The starting design is an 84-residue minibinder with three helices, modelled against the ATP-dependent Lon protease from Paracoccaceae. All structures and outcomes described here are computational predictions, and none has been measured.

The target sequence, which may be a single domain, is: MPMLSPYDRVWLDRALVAIAAAEKGPSKSDLSTAPKLNLWIPQVNYRGELVLEGEVKAHPILGDDVIITSPLIALDPDRRWARTTSRWYRLGQCQLVTEQEETAHFHRLKIAPPNREQMQRRLAVYIEHLKQQDEEDRKAQAEANH

The starting binder is: MRRDDIDKEELRETLEEMYEIAEAVGLEVDKFDVTASEDELAEEIKKLSRKLMRMIDEAIEEAEKGDGDSRELKEIRDRLQRGW

The two are predicted to dock like this:
């Protein structure tokens, strides 16, 4: 496995920070300062990563806008917040109102079975993939220095 | 907007990534002054990201109309959104 580019290494470090933050959960301060994402819906980007699409308020860079977030690391089971690789988001109304809408959408995202537990398992698999990528890159860097 | 020195460094890193993306898609940009304020950096990032998203989406559409390969462009689009 070749070493990650400097950009990919920095991004991976940011993702690892997000993983550690998600393991602790958000503090009250984390949520009070977080941008709010309304009318949100999970999506899958081209790389196969789960992301959120929605209407953001008070994004630190974009202000108020319609966005697709960086990759999702954790989604609160009670849907009050999310953690992406970049930041915490407070969550408002989901576009998927009924269980039937959610099931159909998860099926379109290739979440099988199309339920919330499987979505959580997919996030856990992604986290393990990122940790594996970190281990492989650190090994490759150590080999290059030898 | 809530900001201190940490947020300004994040803005600079985001803008530098956008310059790399711009170069990858052939967009010539005058690099922004690194001494600019946080508000100026955020506004430049907003303008540049919208321009890049439009260019990339148009290039994807053209490639798919001609049965061309759009995979690299889609990966660049994902990369553009890593800051949000």
């Amino acid at each position: 496995m070749p070493m990650l580019s400097p950009y990919d290494r920095v991004w991976l470090d940011r993702a690892l920070v997000a993983i550690a933050a998600a393991e602790k959960g958000p503090s009250k301060s984390d949520l009070s300062t977080a941008p709010k994402l309304n009318l949100w819906i999970p999506q899958v980007n081209y790389r196969g990563e789960l992301v959120l699409e929605g209407e953001v308020k008070a994004h630190p860079i974009l202000g108020d806008d319609v966005i697709i977030t960086s990759p999702l690391i954790a989604l609160d089971p009670d849907r009050r917040w999310a953690r992406t690789t970049s930041r915490w988001y407070r969550l408002g109304q989901c576009q998927l109102v009924t269980e039937q809408e959610e099931t159909a959408h998860f099926h379109r995202l290739k979440i099988a079975p199309p339920n919330r537990e499987q979505m959580q398992r997919r996030l856990a698999v992604y986290i393990e993939h990122l940790k594996q990528q970190d281990e492989e890159d650190r090994k490759a860097q150590a080999e290059a220095n030898h | 907007m809530r900001r201190d020195d940490i947020d300004k460094e994040e803005l600079r890193e985001t803008l530098e990534e956008m310059y790399e993306i711009a170069e990858a898609v052939g967009l010539e940009v005058d690099k922004f002054d690194v001494t600019a304020s946080e508000d100026e950096l955020a506004e430049e990032i907003k303008k540049l990201s919208r321009k890049l998203m439009r260019m990339i989406d148009e290039a994807i559409e053209e490639a798919e109309k001609g049965d061309g390969d759009s995979r690299e462009l889609k990966e660049i689009r994902d990369r553009l959104q890593r800051g949000w």

On one side of the interface, binder Met1, Leu11, Ile45, Lys46 and the terminal Trp84 gather around a hydrophobic target loop, Pro60, Ile61 and Leu62. On the other, the binder's third helix lies against target Tyr46, with binder Asp78 hydrogen bonding to the backbone of target Tyr46 and Arg47. Binder Glu13, Arg50 and Arg82 form salt bridges with target Arg14, Asp65 and Asp8, respectively. Each mutant is made from, and compared with, the best binder so far, called the working design.

The first mutant changes Gln81 to Asp and Trp84 to Tyr, and predicted affinity decreases sharply. The original residues rest on target Ile68 and the hydrophobic loop, whereas the mutant cannot be placed reliably. A charge beside target Ile68 or a smaller, more polar terminal ring could be responsible.

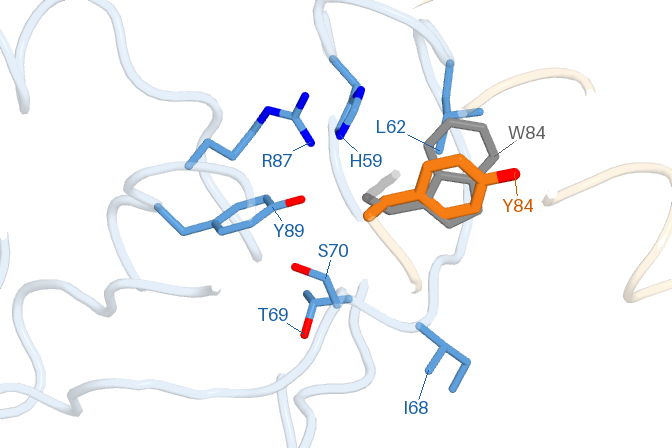
Trp84 to Tyr near target Leu62 and Tyr89, with the old side chain gray, the new one orange and target residues blue. In every panel, a dashed line is a polar contact in that particular model; a bond that most other predictions lack is treated as absent in the text.

Combining Arg2 to Lys, Glu20 to Asp, Arg71 to Leu and Arg82 to Trp is predicted to be severely damaging. Trp82 still meets target Trp11 but gives up the salt bridge to target Asp8, and Leu71 leaves target Tyr46. Either loss in the third helix may contribute.

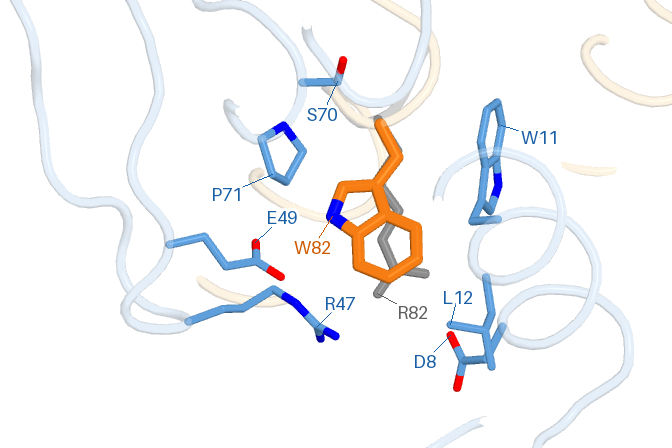
Arg82 to Trp beside target Asp8, Trp11 and Arg47.

With Asp4 to Asn alone, in the N-terminal loop, predicted affinity increases, and this mutant becomes the working design. Neither residue holds a steady contact, and binder Met1 leaves target Pro60. Removing a negative charge may help, but the contacts do not explain the gain.

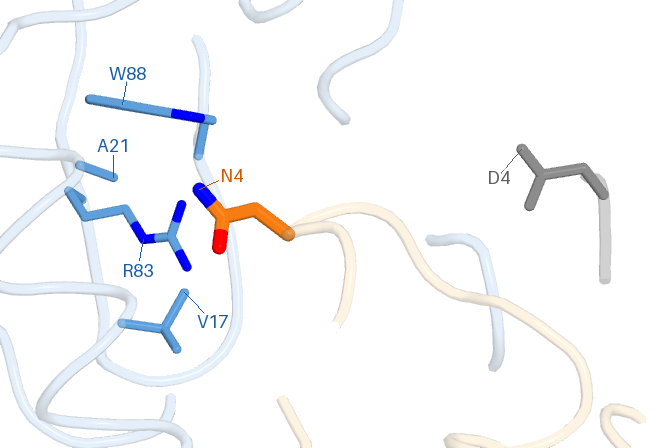
Asp4 to Asn with target Arg83 and Trp88, the old binder superimposed on the new pose.

For Glu20 to Asp, Gly83 to Val and Trp84 to Ile together, the predicted effect is strongly negative. Previously Glu20 lies on target Tyr7, while the last two residues bond through their backbone to target Arg87 and Tyr89. No dependable pose remains to show which replacement is at fault.

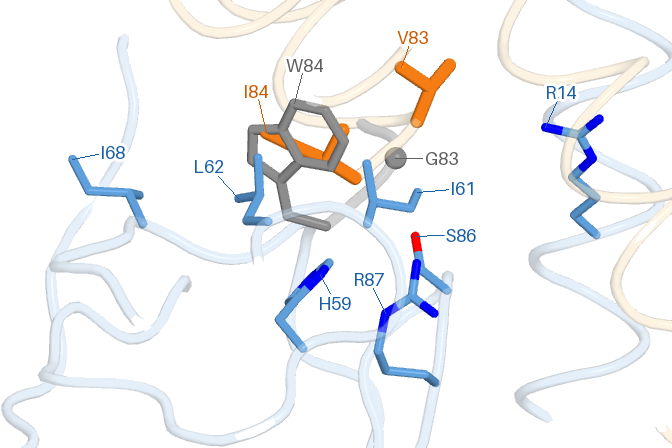
Trp84 to Ile and Gly83 to Val among target Ile61, Leu62 and Arg87.

Predicted affinity decreases with Glu20 to Leu and Gln81 to Leu. Leu81 keeps the contact with target Ile68, but Leu20, in the first helix, loses target Tyr7. New contacts along the third helix, including a salt bridge from binder Glu75 to target Arg47, apparently do not compensate.

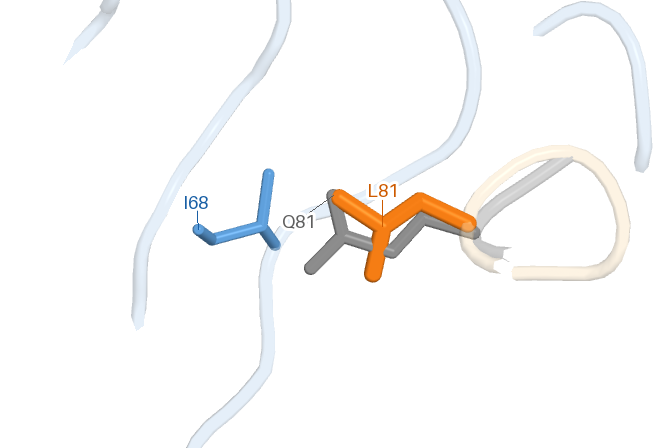
Gln81 to Leu beside target Ile68.

Changing Glu20 to Lys, Ile45 to Val and Gln81 to Glu is predicted to be highly damaging. The original residues touch target Tyr7, Ile61 and Ile68, respectively, and the mutant has no convincing placement. As with Asp81, an acid beside nonpolar target Ile68 may be costly, although neither acid is tested alone.

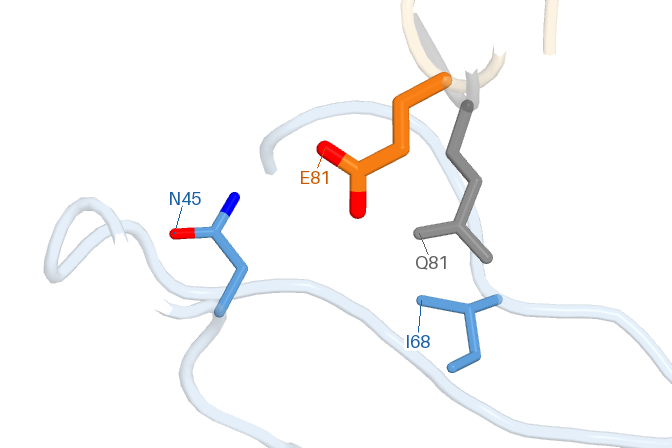
Gln81 to Glu near target Asn45 and Ile68.

Asn4 to Leu with Lys46 to Phe brings a steep decrease in predicted affinity. Asn4 has no stable partner here, but Lys46, in the second helix, lies against target Leu62 and hydrogen bonds to its backbone. A phenyl ring cannot supply that bond, though the mutant's pose is too uncertain to confirm this as the cause.

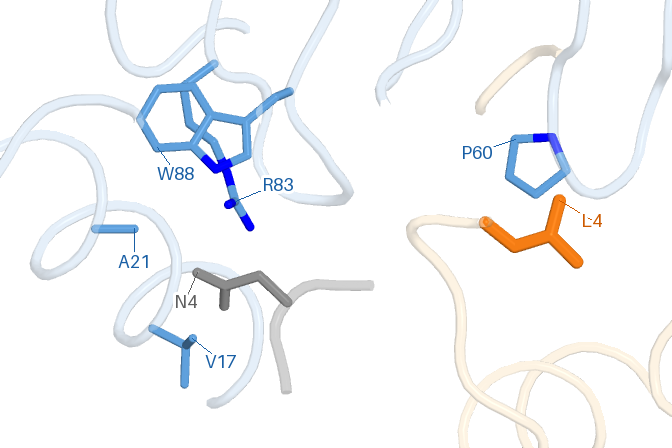
Asn4 to Leu with target Pro60 and Trp88, the mutant superimposed on the earlier pose.

The predicted effect of Leu11 to Tyr, Glu17 to Pro and Lys74 to Glu is very negative, and no reliable complex emerges. Leu11 ordinarily meets target Ile61, and Lys74 target Tyr46. Both contacts may suffer, and proline, lacking an amide hydrogen, may disrupt the first helix.

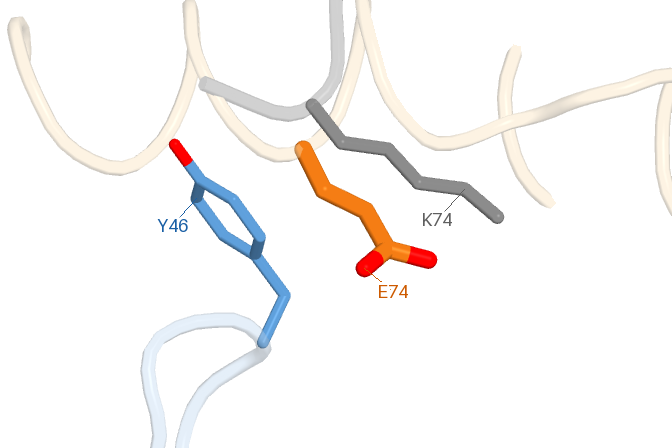
Lys74 to Glu beside target Tyr46.

Thr14 to Ile with Arg77 to Lys is predicted to be advantageous, and both are carried forward. Neither position had a steady partner, but Ile14 now grazes target Ile61 and Lys77 brushes target Tyr46. Extra nonpolar surface near the loop may help, although such light contacts explain little.

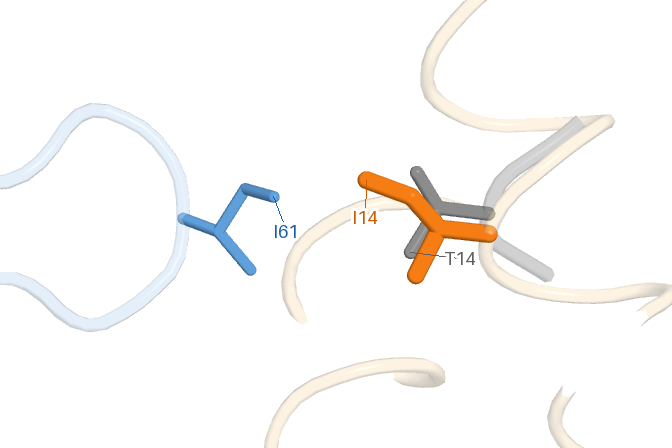
Thr14 to Ile beside target Ile61.

The next mutant joins Ser49 to His, Met53 to Arg, Gln81 to Asn and Trp84 to Ile; predicted affinity increases, and all four enter the working design. In the second helix, His49 rests more fully on target Leu62 than serine did. Arg53, replacing an unengaged methionine, forms a salt bridge with target Asp65 and bonds to the backbone of target Val66, while binder Arg50 gains bonds to the backbone of target Leu62 and Asp64.

Asn81 stays on target Ile68 and adds a backbone bond to target Ser70. Ile84 keeps target Leu62, trades target Ile61 and Thr69 for His59 and Ile67, and bonds through its backbone to that histidine. Ile84 also appears in an earlier unfavorable combination, so its value may depend on its neighbors, and no single replacement can take the credit.

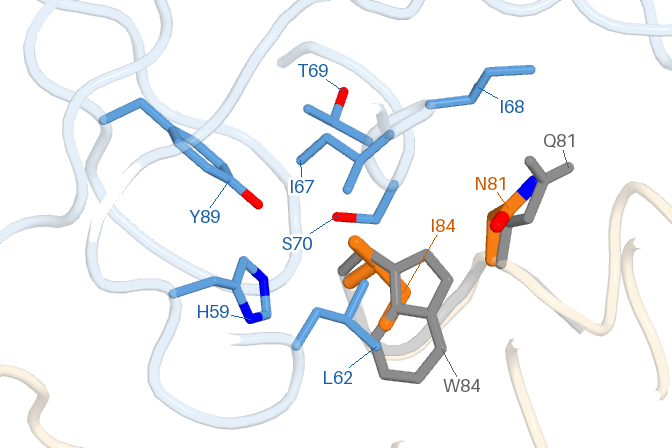
Trp84 to Ile and Gln81 to Asn among target His59, Leu62, Ile67, Ile68 and Ser70.

Ile6 to Pro, Glu17 to Val and Ala42 to Ile leave predicted affinity about unchanged and are not retained. Pro6 covers target Pro60 and Ile61 as isoleucine did, and Ile42 reaches target Ile61 more fully than alanine. Val17 loses target Tyr7 and a hydrogen bond to target Trp11, so gains and losses may cancel.

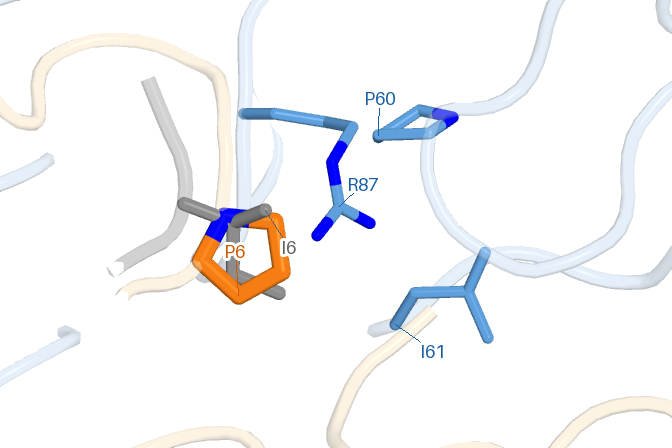
Ile6 to Pro near target Pro60, Ile61 and Arg87.

Ala42 to Ile, Lys74 to Arg and Arg82 to Ala are predicted to be tolerated, without displacing the working design. Ile42 again meets target Ile61, and Arg74 stays on target Tyr46. Ala82 retains target Trp11 and sheds both the salt bridge to target Asp8 and a like-charge approach to target Arg47, perhaps an even exchange.

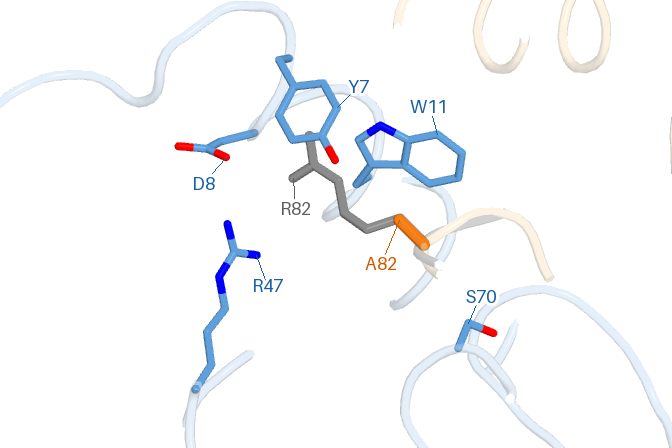
Arg82 to Ala beside target Asp8, Trp11 and Arg47.

For binder Ser70 to Asn and Gly83 to Val, the predicted effect is neutral, and the working design stands. Binder position 70 remains out of contact. Val83 adds packing on target Trp11, possibly offset by the loss of backbone hydrogen bonds from binder positions 81 to 83.

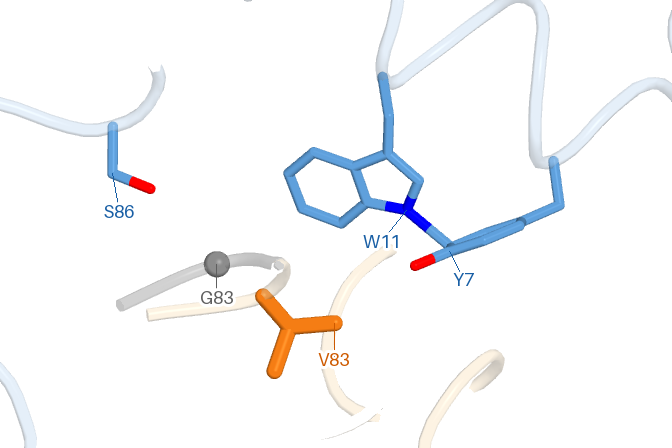
Gly83 to Val near target Tyr7, Trp11 and Ser86.

When Arg2 to Asn, Ile6 to Pro and Gly83 to Val are combined, predicted affinity increases, and all three are kept. Asn2 has no steady partner, Pro6 preserves the loop contacts, and Val83 lies on target Tyr7, again with backbone bonds lost nearby. Binder Asn4 now hydrogen bonds to target Arg87 and Trp88. The Trp88 contact arises in both Pro6 mutants, suggesting that proline's rigidity positions the binder's loop, but this alone cannot explain the gain, since the earlier one is neutral.

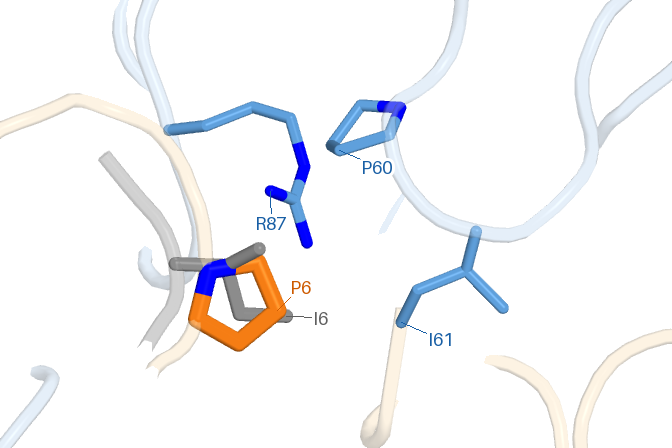
Ile6 to Pro with target Pro60, Ile61 and Arg87.

Arg3 to Pro is predicted to be tolerated but no better, and is not adopted. Unlike arginine, the proline skims target Asp30 and Thr33, and binder Asn4 gains a hydrogen bond to the latter. These additions seem to count for little.

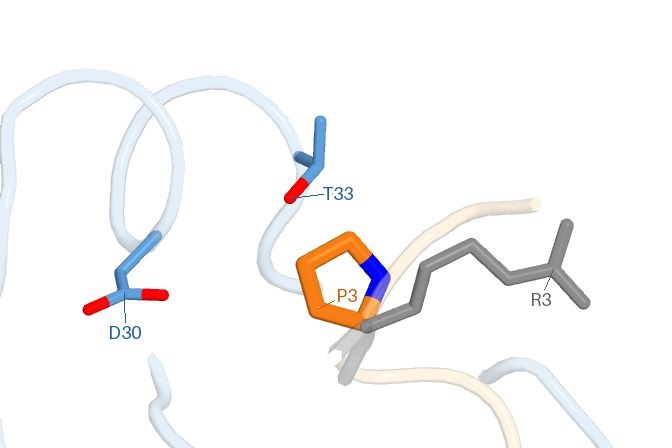
Arg3 to Pro near target Asp30 and Thr33.

Asn4 to Leu with Arg53 to Lys has a negative predicted effect. Leu4 moves to target Thr33, abandoning the hydrogen bonds to target Arg87 and Trp88. Lys53 keeps the bond to target Val66 but loses the salt bridge to target Asp65. Either the missing amide or lysine's shorter reach could account for the decline.

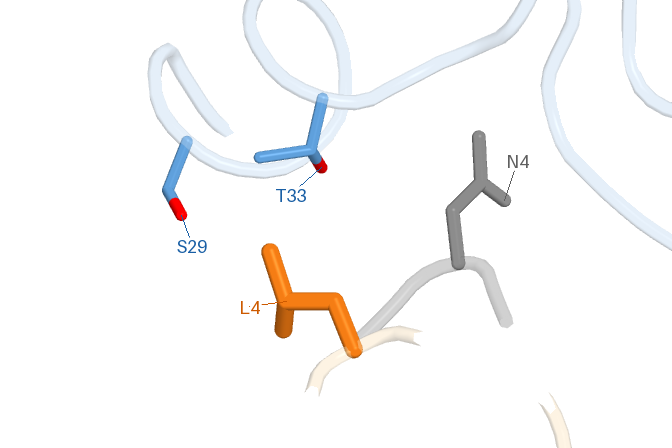
Asn4 to Leu with target Ser29 and Thr33, the old binder superimposed on the new pose.

With Lys74 to Arg alone, predicted affinity is essentially unchanged, and lysine stays. Both long, basic side chains lie against target Tyr46, and an added contact from binder Arg71 to the same ring brings no evident benefit.

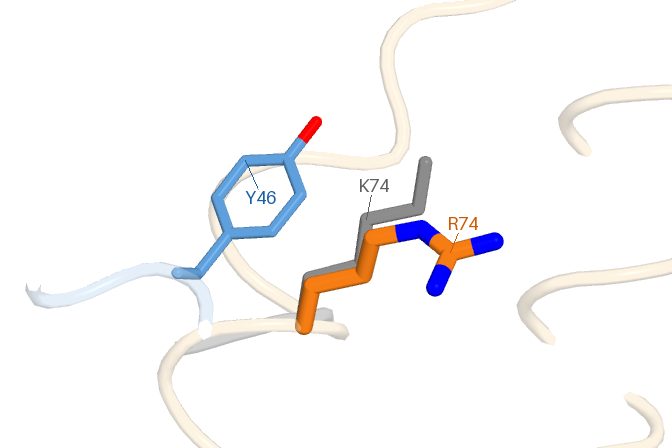
Lys74 to Arg beside target Tyr46.

The best design overall carries Asn2, Asn4, Pro6, Ile14, His49, Arg53, Lys77, Asn81, Val83 and Ile84. Its interface is modelled with confidence, and its predicted affinity is far above that of the starting design.

Its sequence is: MNRNDPDKEELREILEEMYEIAEAVGLEVDKFDVTASEDELAEEIKKLHRKLRRMIDEAIEEAEKGDGDSRELKEIKDRLNRVI

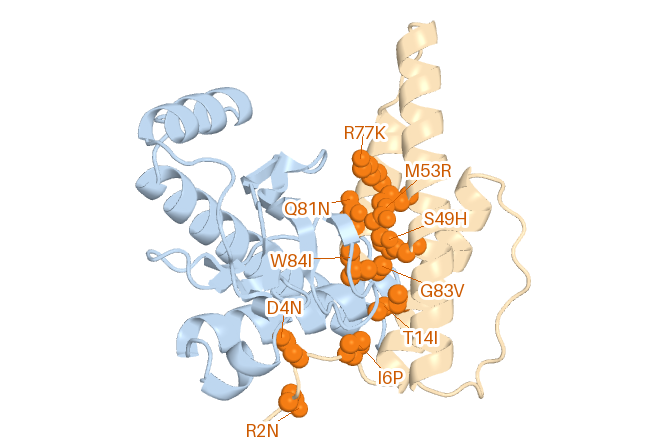
The final complex, with the target pale blue, the binder pale orange and side chains that differ from the start as orange spheres.

The predictions favor a binder that surrounds target Pro60, Ile61 and Leu62 with nonpolar surface, supplied here by binder Pro6, Leu11, Ile45 and Ile84, assisted by Lys46 and His49. They favor arginines at binder positions 50 and 53, which reach both target Asp65 and the nearby backbone. Asparagine is preferred to aspartate at binder position 4, the only gain isolated by a single replacement. Along the third helix, lysine or arginine serves at position 74, the untested Asp78 holds the target backbone, and a neutral amide at 81 lies on target Ile68, while position 82 can accept alanine in at least one setting. Although the evidence comes from combined replacements, the predictions argue against acids at binder position 81, leucine at 4, bulky aromatics at 46 or 82, and proline within the first helix.